The target is an FAD dependent oxidoreductase from Cyanophyceae.

Target sequence: MVSYDWLVIGGGITGSTVAYELQAQGATVLLLESSPDLDNATCYSYGGLPFWAGSSPETRELCAEGLKLHRNLSNLLDQETEFREINLLLTVRENESVAETVKQYQDCEIPPQVLSVEESCELEPLLNPSAIAGSICFPHGHINPKKTNAAYLKAFTRLGGKVIYEAVQSLQFDNNKVIGVNTNYKTYYADNTVICAGGFTRELLTSIGVHIPLYFTHAELLETDPLELELKTLIMPANDQRLGLETTATAPDKEALWEKSGQELAAPVLDPGAIQFRDGHLCIGQISRTLSDPDATVDAAASEAWLREEIGTLLPALKDVPANWHRCLIAFSPHQQSIVSKLENYEGLSVFSGFTSPLLFAPVLARRFAKEI

Starting minibinder sequence: MRKKLTPEEREALKRRFKELERRYIRLTRAAKNNGEDTAAEMIETHGQMDEVAEALHGPLGRILARFF

Backbone model:
């Protein structure tokens, strides 16, 4: 019977970083990922690294360490991540106050730069000047999330790590110790198991009687093939709606509804934004829904029409570009806390999921996770 | 302008948040596993967690959550 030091459940950025760091320390590691195409939240991210946004000594340190790591990551992993610095334009809608909006950014380590409509459109010529009252500009890190995730997995396997594409169905116990995982095909054994399953983490934990404040959204977006047009900046709204939706959906009186099939915990929202990657393809988003079923279906055609109308108002050149609709699950915790911990209920079980800015923070937090064991 | 916390005040708030989080998890478990009526206590605890989080992070702390 082969027994690993670690099982890592999930092959998105959280799982791939932690598996790599554990393997690099000499552990024998098996990573289990359900999607052989890695069709997960990581591959549909805008790729942003908000190194300017640290709000506390702890998050400022994570931002600084994350940025330093990312600048050298392609060399470290011997694979391209496409790290660059770009401008982030946080757009203020034409009916919103720039002065009121900028207040929420005043305590950033890097102070906000307020741009007029004219200055915004000079920096990003694709913006519709009639759709905005101005923007708030920050220096921003950017990577290709698909390539970065793949770089970690390739480095992991080069070090002798193992990847299998089988969905974990349940955990295997010996009394109060997790000793392995069960798939539809077999049981895999290890001394330690870490759950990095993104938006599926809640369901797995609930199945073993563990109830932590970790939830998920359904995010919807459009992805294009490479296009010849040029979008120079990452565009996101200065006043987002998703965090308000998350707060509404996780109010204490909603907790029971998360356990019921077919529930919509709050009305969906759309935060219009876009990024163009180095090869010229775009990611255009984003609708957010809080649906209790991880596999809930949505009307993709209606969602695409909604996305195209909203993005077309802000960035008219993007309205009718050829694109494919996608959906993914995004894990979140409503109290601005990451869930990175050894679970007190069980020996040999940890969670590495639900923390903010995972593209920026997972490389750092995974190193810390691996060193503390 | 938000009040700047001393290091001691910050550490106390972090400890308070962890205590509240543990209480919320216990209340959730009691409701799900034992059928206890914990709704009022969960609402109170949730509100206290929000107050502590706002004191620790302010509006900027929520900004990092926008990137995934």
């Amino acid at each position: 019977m082969v027994s690993y030091d670690w099982l890592v459940i999930g092959g998105g950025i959280t799982g791939s970083t932690v598996a790599y760091e554990l393997q690099a320390q000499g552990a024998t590691v098996l990573l289990l990922e359900s999607s052989p195409d890695l069709d997960n939240a990581t591959c549909y991210s805008y790729g942003g690294l908000p190194f300017w946004a640290g709000s506390s000594p702890e998050t400022r340190e994570l931002c600084a360490e994350g940025l330093k790591l990312h600048r050298n990551l392609s060399n470290l992993l011997d694979q391209e991540t496409e790290f660059r610095e770009i401008n982030l334009l946080l757009t203020v809608r034409e009916n919103e106050s720039v002065a009121e909006t900028v207040k929420q950014y005043q305590d950033c380590e890097i102070p906000p730069q307020v741009l007029s409509v004219e200055e915004s459109c000079e920096l990003e010529p694709l913006l519709n000047p009639s759709a905005i009252a101005g923007s708030i500009c920050f220096p921003h890190g950017h990577i290709n999330p698909k390539k970065t995730n793949a770089a970690y997995l390739k480095a992991f396997t080069r070090l002798g790590g193992k990847v299998i594409y089988e969905a974990v169905q349940s955990l295997q116990f010996d009394n109060n110790k997790v000793i392995g995982v069960n798939t539809n095909y077999k049981t895999y054994y290890a001394d330690n198991t870490v759950i990095c399953a993104g938006g599926f983490t809640r369901e797995l934990l609930t199945s073993i009687g563990v109830h932590i404040p970790l939830y998920f959204t359904h995010a919807e977006l459009l992805e294009t093939d490479p296009l010849e047009l040029e979008l120079k900046t990452l565009i996101m709204p200065a006043n987002d709606q998703r965090l308000g939706l998350e707060t509404t959906a996780t109010a204490p009186d909603k907790e029971a509804l998360w356990e019921k099939s077919g529930q919509e915990l709050a009305a969906p929202v759309l935060d219009p934004g876009a990024i163009q990657f180095r090869d010229g393809h775009l990611c255009i988003g984003q609708i957010s829904r809080t649906l209790s079923d991880p596999d809930a279906t949505v009307d993709a055609a209606a969602s695409e029409a909604w996305l195209r109308e909203e993005i077309g108002t802000l960035l008219p050149a993007l309205k009718d570009v050829p694109a494919n609709w996608h959906r993914c699950l995004i894990a979140f915790s409503p109290h601005q806390q990451s869930i990175v911990s050894k679970l007190e209920n069980y020996e040999g079980l940890s969670v590495f999921s639900g923390f903010t800015s995972p593209l920026l923070f997972a490389p750092v937090l995974a190193r810390r996770f691996a060193k503390e064991i | 302008m938000r009040k700047k916390l001393t290091p001691e005040e910050r550490e106390a708030l972090k400890r308070r948040f962890k205590e509240l989080e543990r209480r919320y998890i216990r209340l959730t478990r009691a409701a799900k596993n034992n059928g206890e009526d914990t709704a009022a206590e969960m609402i109170e605890t949730h509100g206290q967690m929000d107050e502590v989080a706002e004191a620790l992070h302010g509006p900027l702390g929520r900004i990092l959550a926008r990137f995934f």

Every structure here is computed, and the effect of each replacement is inferred from the predicted interface rather than measured.

## Design 1: F68R

Let's begin with F68R, at the binder's C-terminus, where phenylalanine rests against the target's R242, Q286, I330 and P358. The replacement is predicted to leave binding about the same. Arginine forms a salt bridge with target E246 but sits near the positive R242, so attraction and repulsion may cancel. The parent sequence, meaning our best so far, remains the starting one.

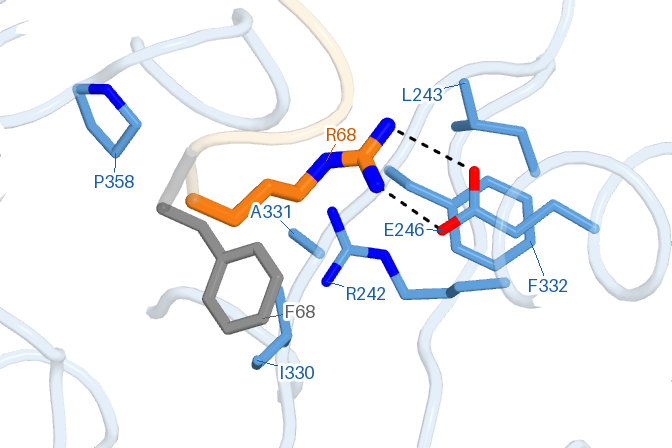
F68R, with the old side chain in gray, the new one in orange, and target residues including R242, E246 and I330 in blue. The close-ups each come from a single predicted structure, whose polar contacts are dashed; the text follows the consensus of the predictions, so the two can differ.

## Design 2: R66M

Now take R66M. This arginine makes a salt bridge with target D240 and hydrogen bonds to Y105 and the backbone of P237 and A238. Predicted binding holds steady. Methionine loses those bonds but still touches D240 and keeps the backbone bond to target R242, so the positive charge appears dispensable. We keep R66.

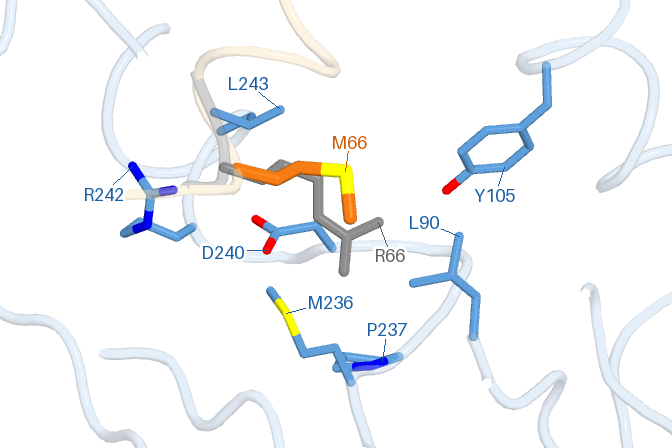
R66M beside target Y105, M236, D240 and R242.

## Design 3: G61H

G61H adds a side chain where glycine only grazes the target's S55 and Q336. Binding is predicted to be essentially unchanged. Histidine settles against Q336, which suggests there is room here but little to gain from this contact. Glycine stays.

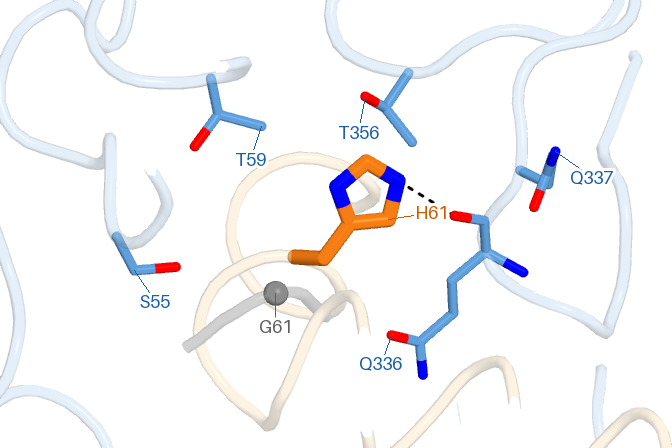
G61H with target S55, Q336 and Q337.

## Design 4: F68V

With F68V, we shrink the side chain that lies against target R242, Q286, I330 and P358. The prediction is for similar binding. Valine retains just the I330 contact and the backbone hydrogen bond to target S45, so the aromatic ring probably contributes little. The parent sequence stands.

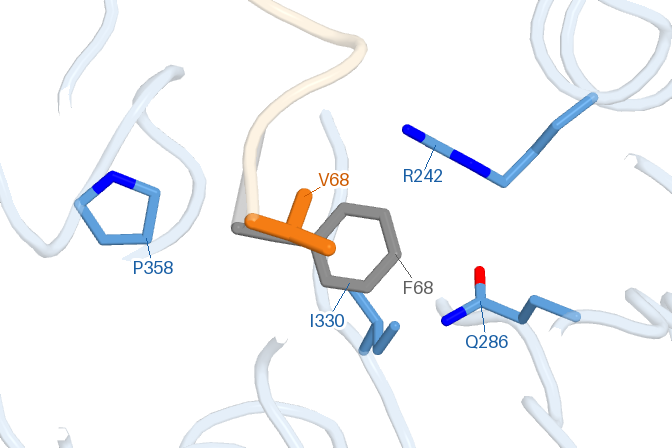
F68V among target R242, Q286, I330 and P358.

## Design 5: R66E

R66E reverses the charge of the arginine paired with target D240. This is predicted to impair binding, and we set it aside. The complex is too uncertain for us to read new contacts. Since neutral methionine is tolerated, a plausible cause is repulsion between glutamate and D240.

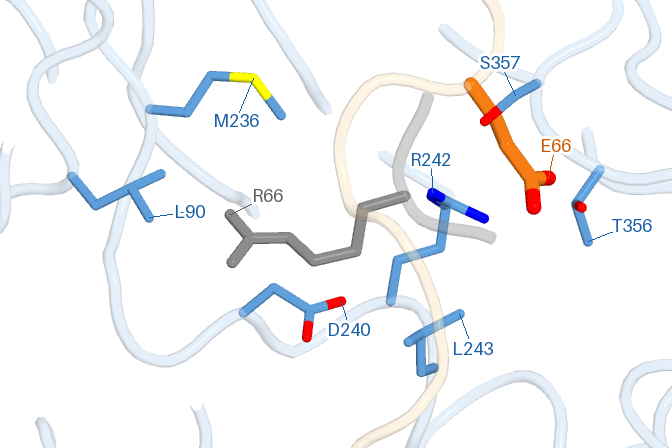
R66E laid onto the parent sequence's pose, near target M236, D240 and R242.

## Design 6: E21I, I25L and H46S

Here E21I, I25L and H46S come together. On the target, P213 and I339 lie just within reach of the old glutamate, I212 meets the isoleucine, and P252 and H335 meet the histidine. Predicted binding hardly moves. The new I21 reaches target Q337, L25 keeps the I212 contact, and S46 only brushes its neighbours. Gains and losses may balance, and none of these is carried forward.

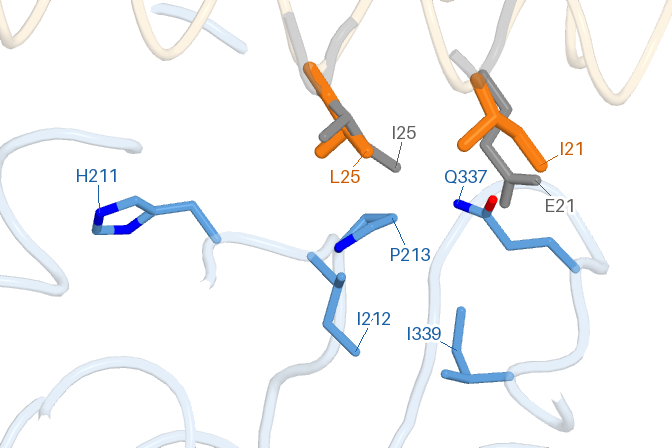
I25L and E21I near target I212, P213 and Q337.

## Design 7: R2N, H46F and F68Y

Consider R2N, H46F and F68Y. Beforehand, binder R2 skims target D107, H46 leans on target P252 and H335, and F68 sits by target Q286 and I330. The combination is predicted to be neutral for binding. N2 makes only glancing contact, F46 adds target P334, and Y68 hydrogen bonds to target Q286 and the Y44 backbone. These contacts don't explain the lack of gain, and the parent sequence stays.

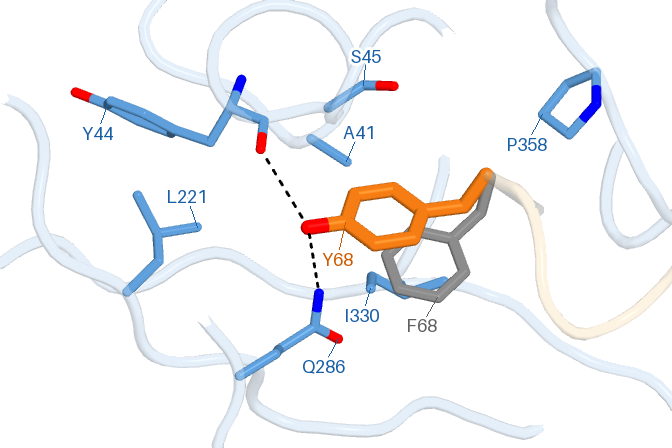
F68Y with target Y44, S45, Q286 and I330.

## Design 8: L60S

We move to the start of the binder's third helix for L60S, where leucine lies against target D107. This replacement is predicted to improve binding greatly. Serine hydrogen bonds to the backbone of target Q104 and D107, while binder H57 gains bonds to target S55 and S56. Exposed backbone offers polar partners that leucine's side chain cannot satisfy, and a small hydroxyl probably lets this region seat more closely. This becomes the parent sequence.

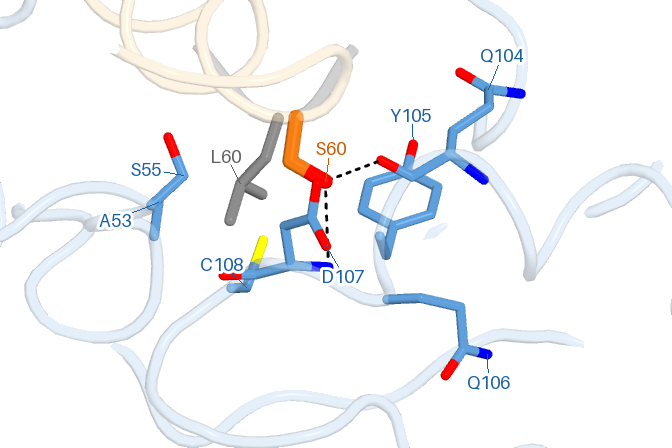
L60S beside target Q104, Y105 and D107.

## Design 9: S60K

S60K puts a long, charged side chain in place of the serine bonded to the target's Q104 and D107 backbone. Binding is predicted to be severely impaired. Lysine touches Q104 without making those bonds, and binder H57 loses its bond to target S56. Polarity alone seems insufficient, perhaps because lysine's amine lies too far out. We keep serine.

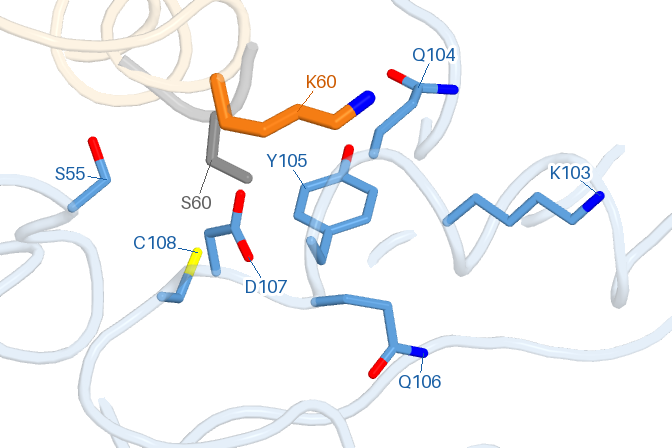
S60K near target K103, Q104 and D107.

## Design 10: S60M

What about S60M, which exchanges that same backbone-bonded serine for a flexible, nonpolar residue? It is predicted to impair binding sharply. Methionine spreads across target A53, S55, D107 and C108, yet serine's hydrogen bonds disappear, as does the bond from binder H57 to target S56. Broader packing apparently cannot replace that polar fit, so S60 stays.

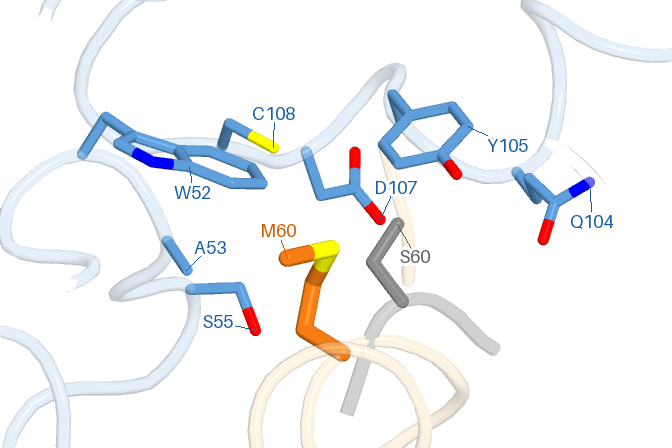
S60M among target A53, S55, D107 and C108.

## Design 11: A65I

A65I enlarges an alanine that touches target T356 and bonds through its backbone to target R242. The prediction is impaired binding. Isoleucine preserves those contacts, but binder R62 loses its bond to the target's L243 backbone, and binder H57 shifts its packing. The branched side chain may nudge the helix out of place. We retain alanine.

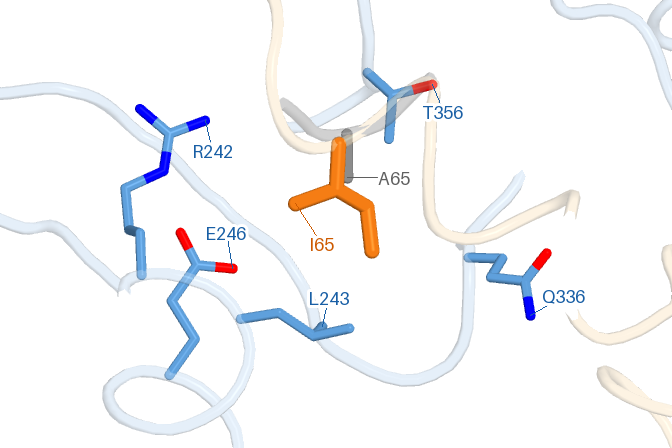
A65I with target R242, L243 and T356.

## Design 12: R29N

Over in the first helix, R29N replaces an arginine that scarcely reaches target G209, H211 and N345. This design is predicted to improve binding. Asparagine lies against H211 and hydrogen bonds to its backbone, and binder K32 gains a bond to the target's E255 backbone, though some nearby packing is lost. Again, a short polar group seems well suited to exposed backbone. N29 joins S60 in the parent sequence.

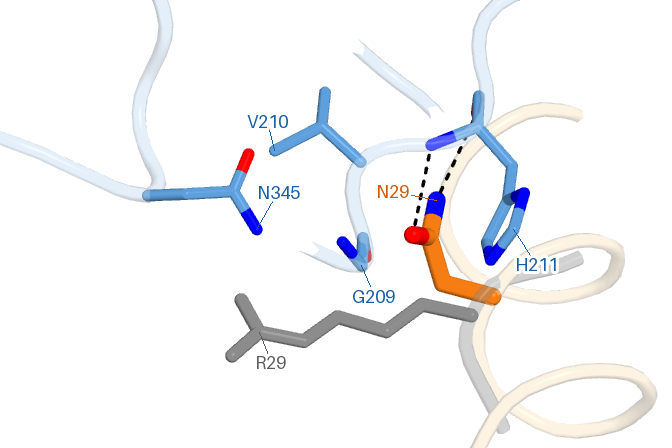
R29N beside target G209, V210 and H211.

## Design 13: F68R

We revisit F68R in this parent sequence, where phenylalanine contacts target S45, Q286 and I330. No appreciable change in binding is predicted. Arginine again pairs with target E246 while approaching R242, probably the same electrostatic trade as before. We don't carry it forward.

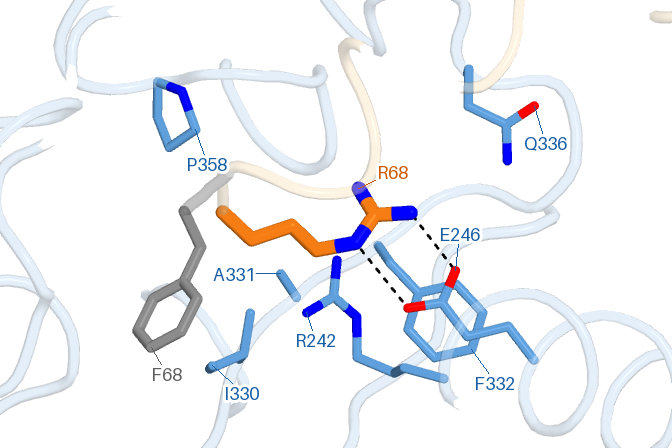
F68R near target R242, E246, I330 and F332.

## Design 14: N33T, R62Y and I63L

Now we combine N33T, R62Y and I63L. The asparagine hydrogen bonds to target H211 and the G209 backbone, the arginine bonds to target E246 and T247, and the isoleucine nestles against target W52 and Y105. Together, the replacements are predicted to impair binding. T33 has no lasting contact, Y62 only grazes the target, and L63 loses W52. Any of these losses could be responsible, and we keep the parent sequence.

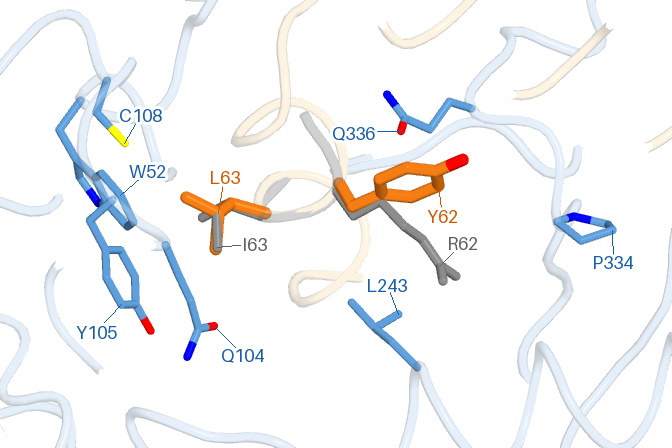
R62Y and I63L with target W52, Y105, L243 and Q336.

## Design 15: R2W

R2W changes a residue near the binder's N-terminus that has no stable target contact. Predicted binding stays level. Tryptophan reaches target D107, but a ring against an acidic side chain probably offers little. R2 remains.

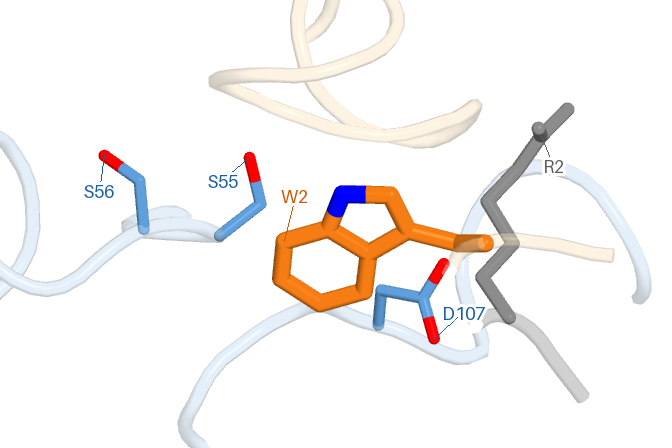
R2W near target S55, S56 and D107.

## Design 16: A39L, M49Q and F68Q

Take A39L, M49Q and F68Q together. The alanine has no consistent partner, the methionine touches target H335, and the phenylalanine meets target S45, Q286 and I330. The set is predicted to improve binding, and we adopt it. L39 now rests on target P252 and D253, Q49 keeps the H335 contact, and Q68 hydrogen bonds to target Q286 and, through its backbone, S45. Added packing or polar bonding may help, but we can't credit any one replacement.

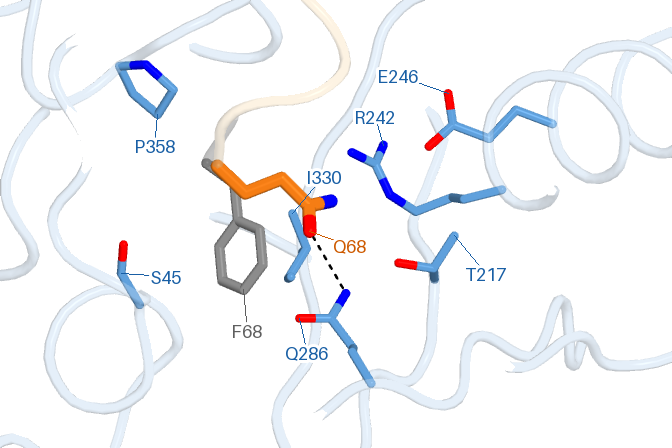
F68Q among target S45, R242, Q286 and I330.

## What the predictions favor

The best design overall carries R29N, A39L, M49Q, L60S and F68Q, and is predicted to bind far better than the start.

Final sequence: MRKKLTPEEREALKRRFKELERRYIRLTNAAKNNGEDTLAEMIETHGQQDEVAEALHGPSGRILARFQ

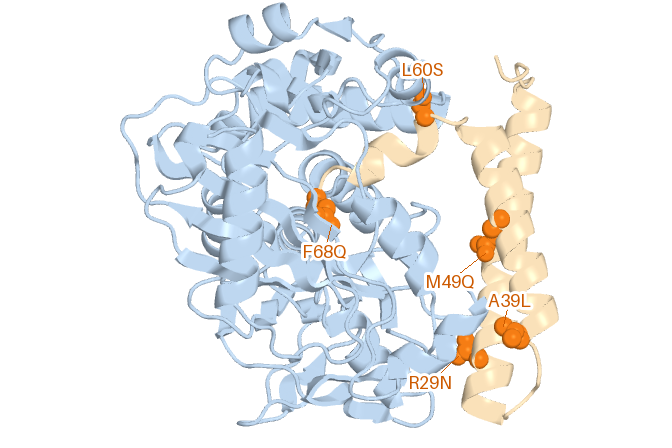
The whole final complex, with the target pale blue, the binder pale orange, and side chains that differ from the start as orange spheres.

So what does this target want? Most clearly, the predictions favor short polar side chains that reach its backbone: serine at binder position 60, facing Q104 and D107, and asparagine at 29, facing H211.

In the modelled complex, binder I63, L64 and F67 supply a hydrophobic core against target P50, W52, Y105 and their neighbours, although L64 and F67 are never varied. Keeping binder N33, R62 and I63 is favored as a group, as is adding L39, Q49 and Q68. Position 68 accepts quite different side chains, and 66 takes either arginine or methionine.

The predictions argue against leucine, lysine or methionine at 60, branched bulk in place of the small A65, and a negative charge at 66, beside the target's D240.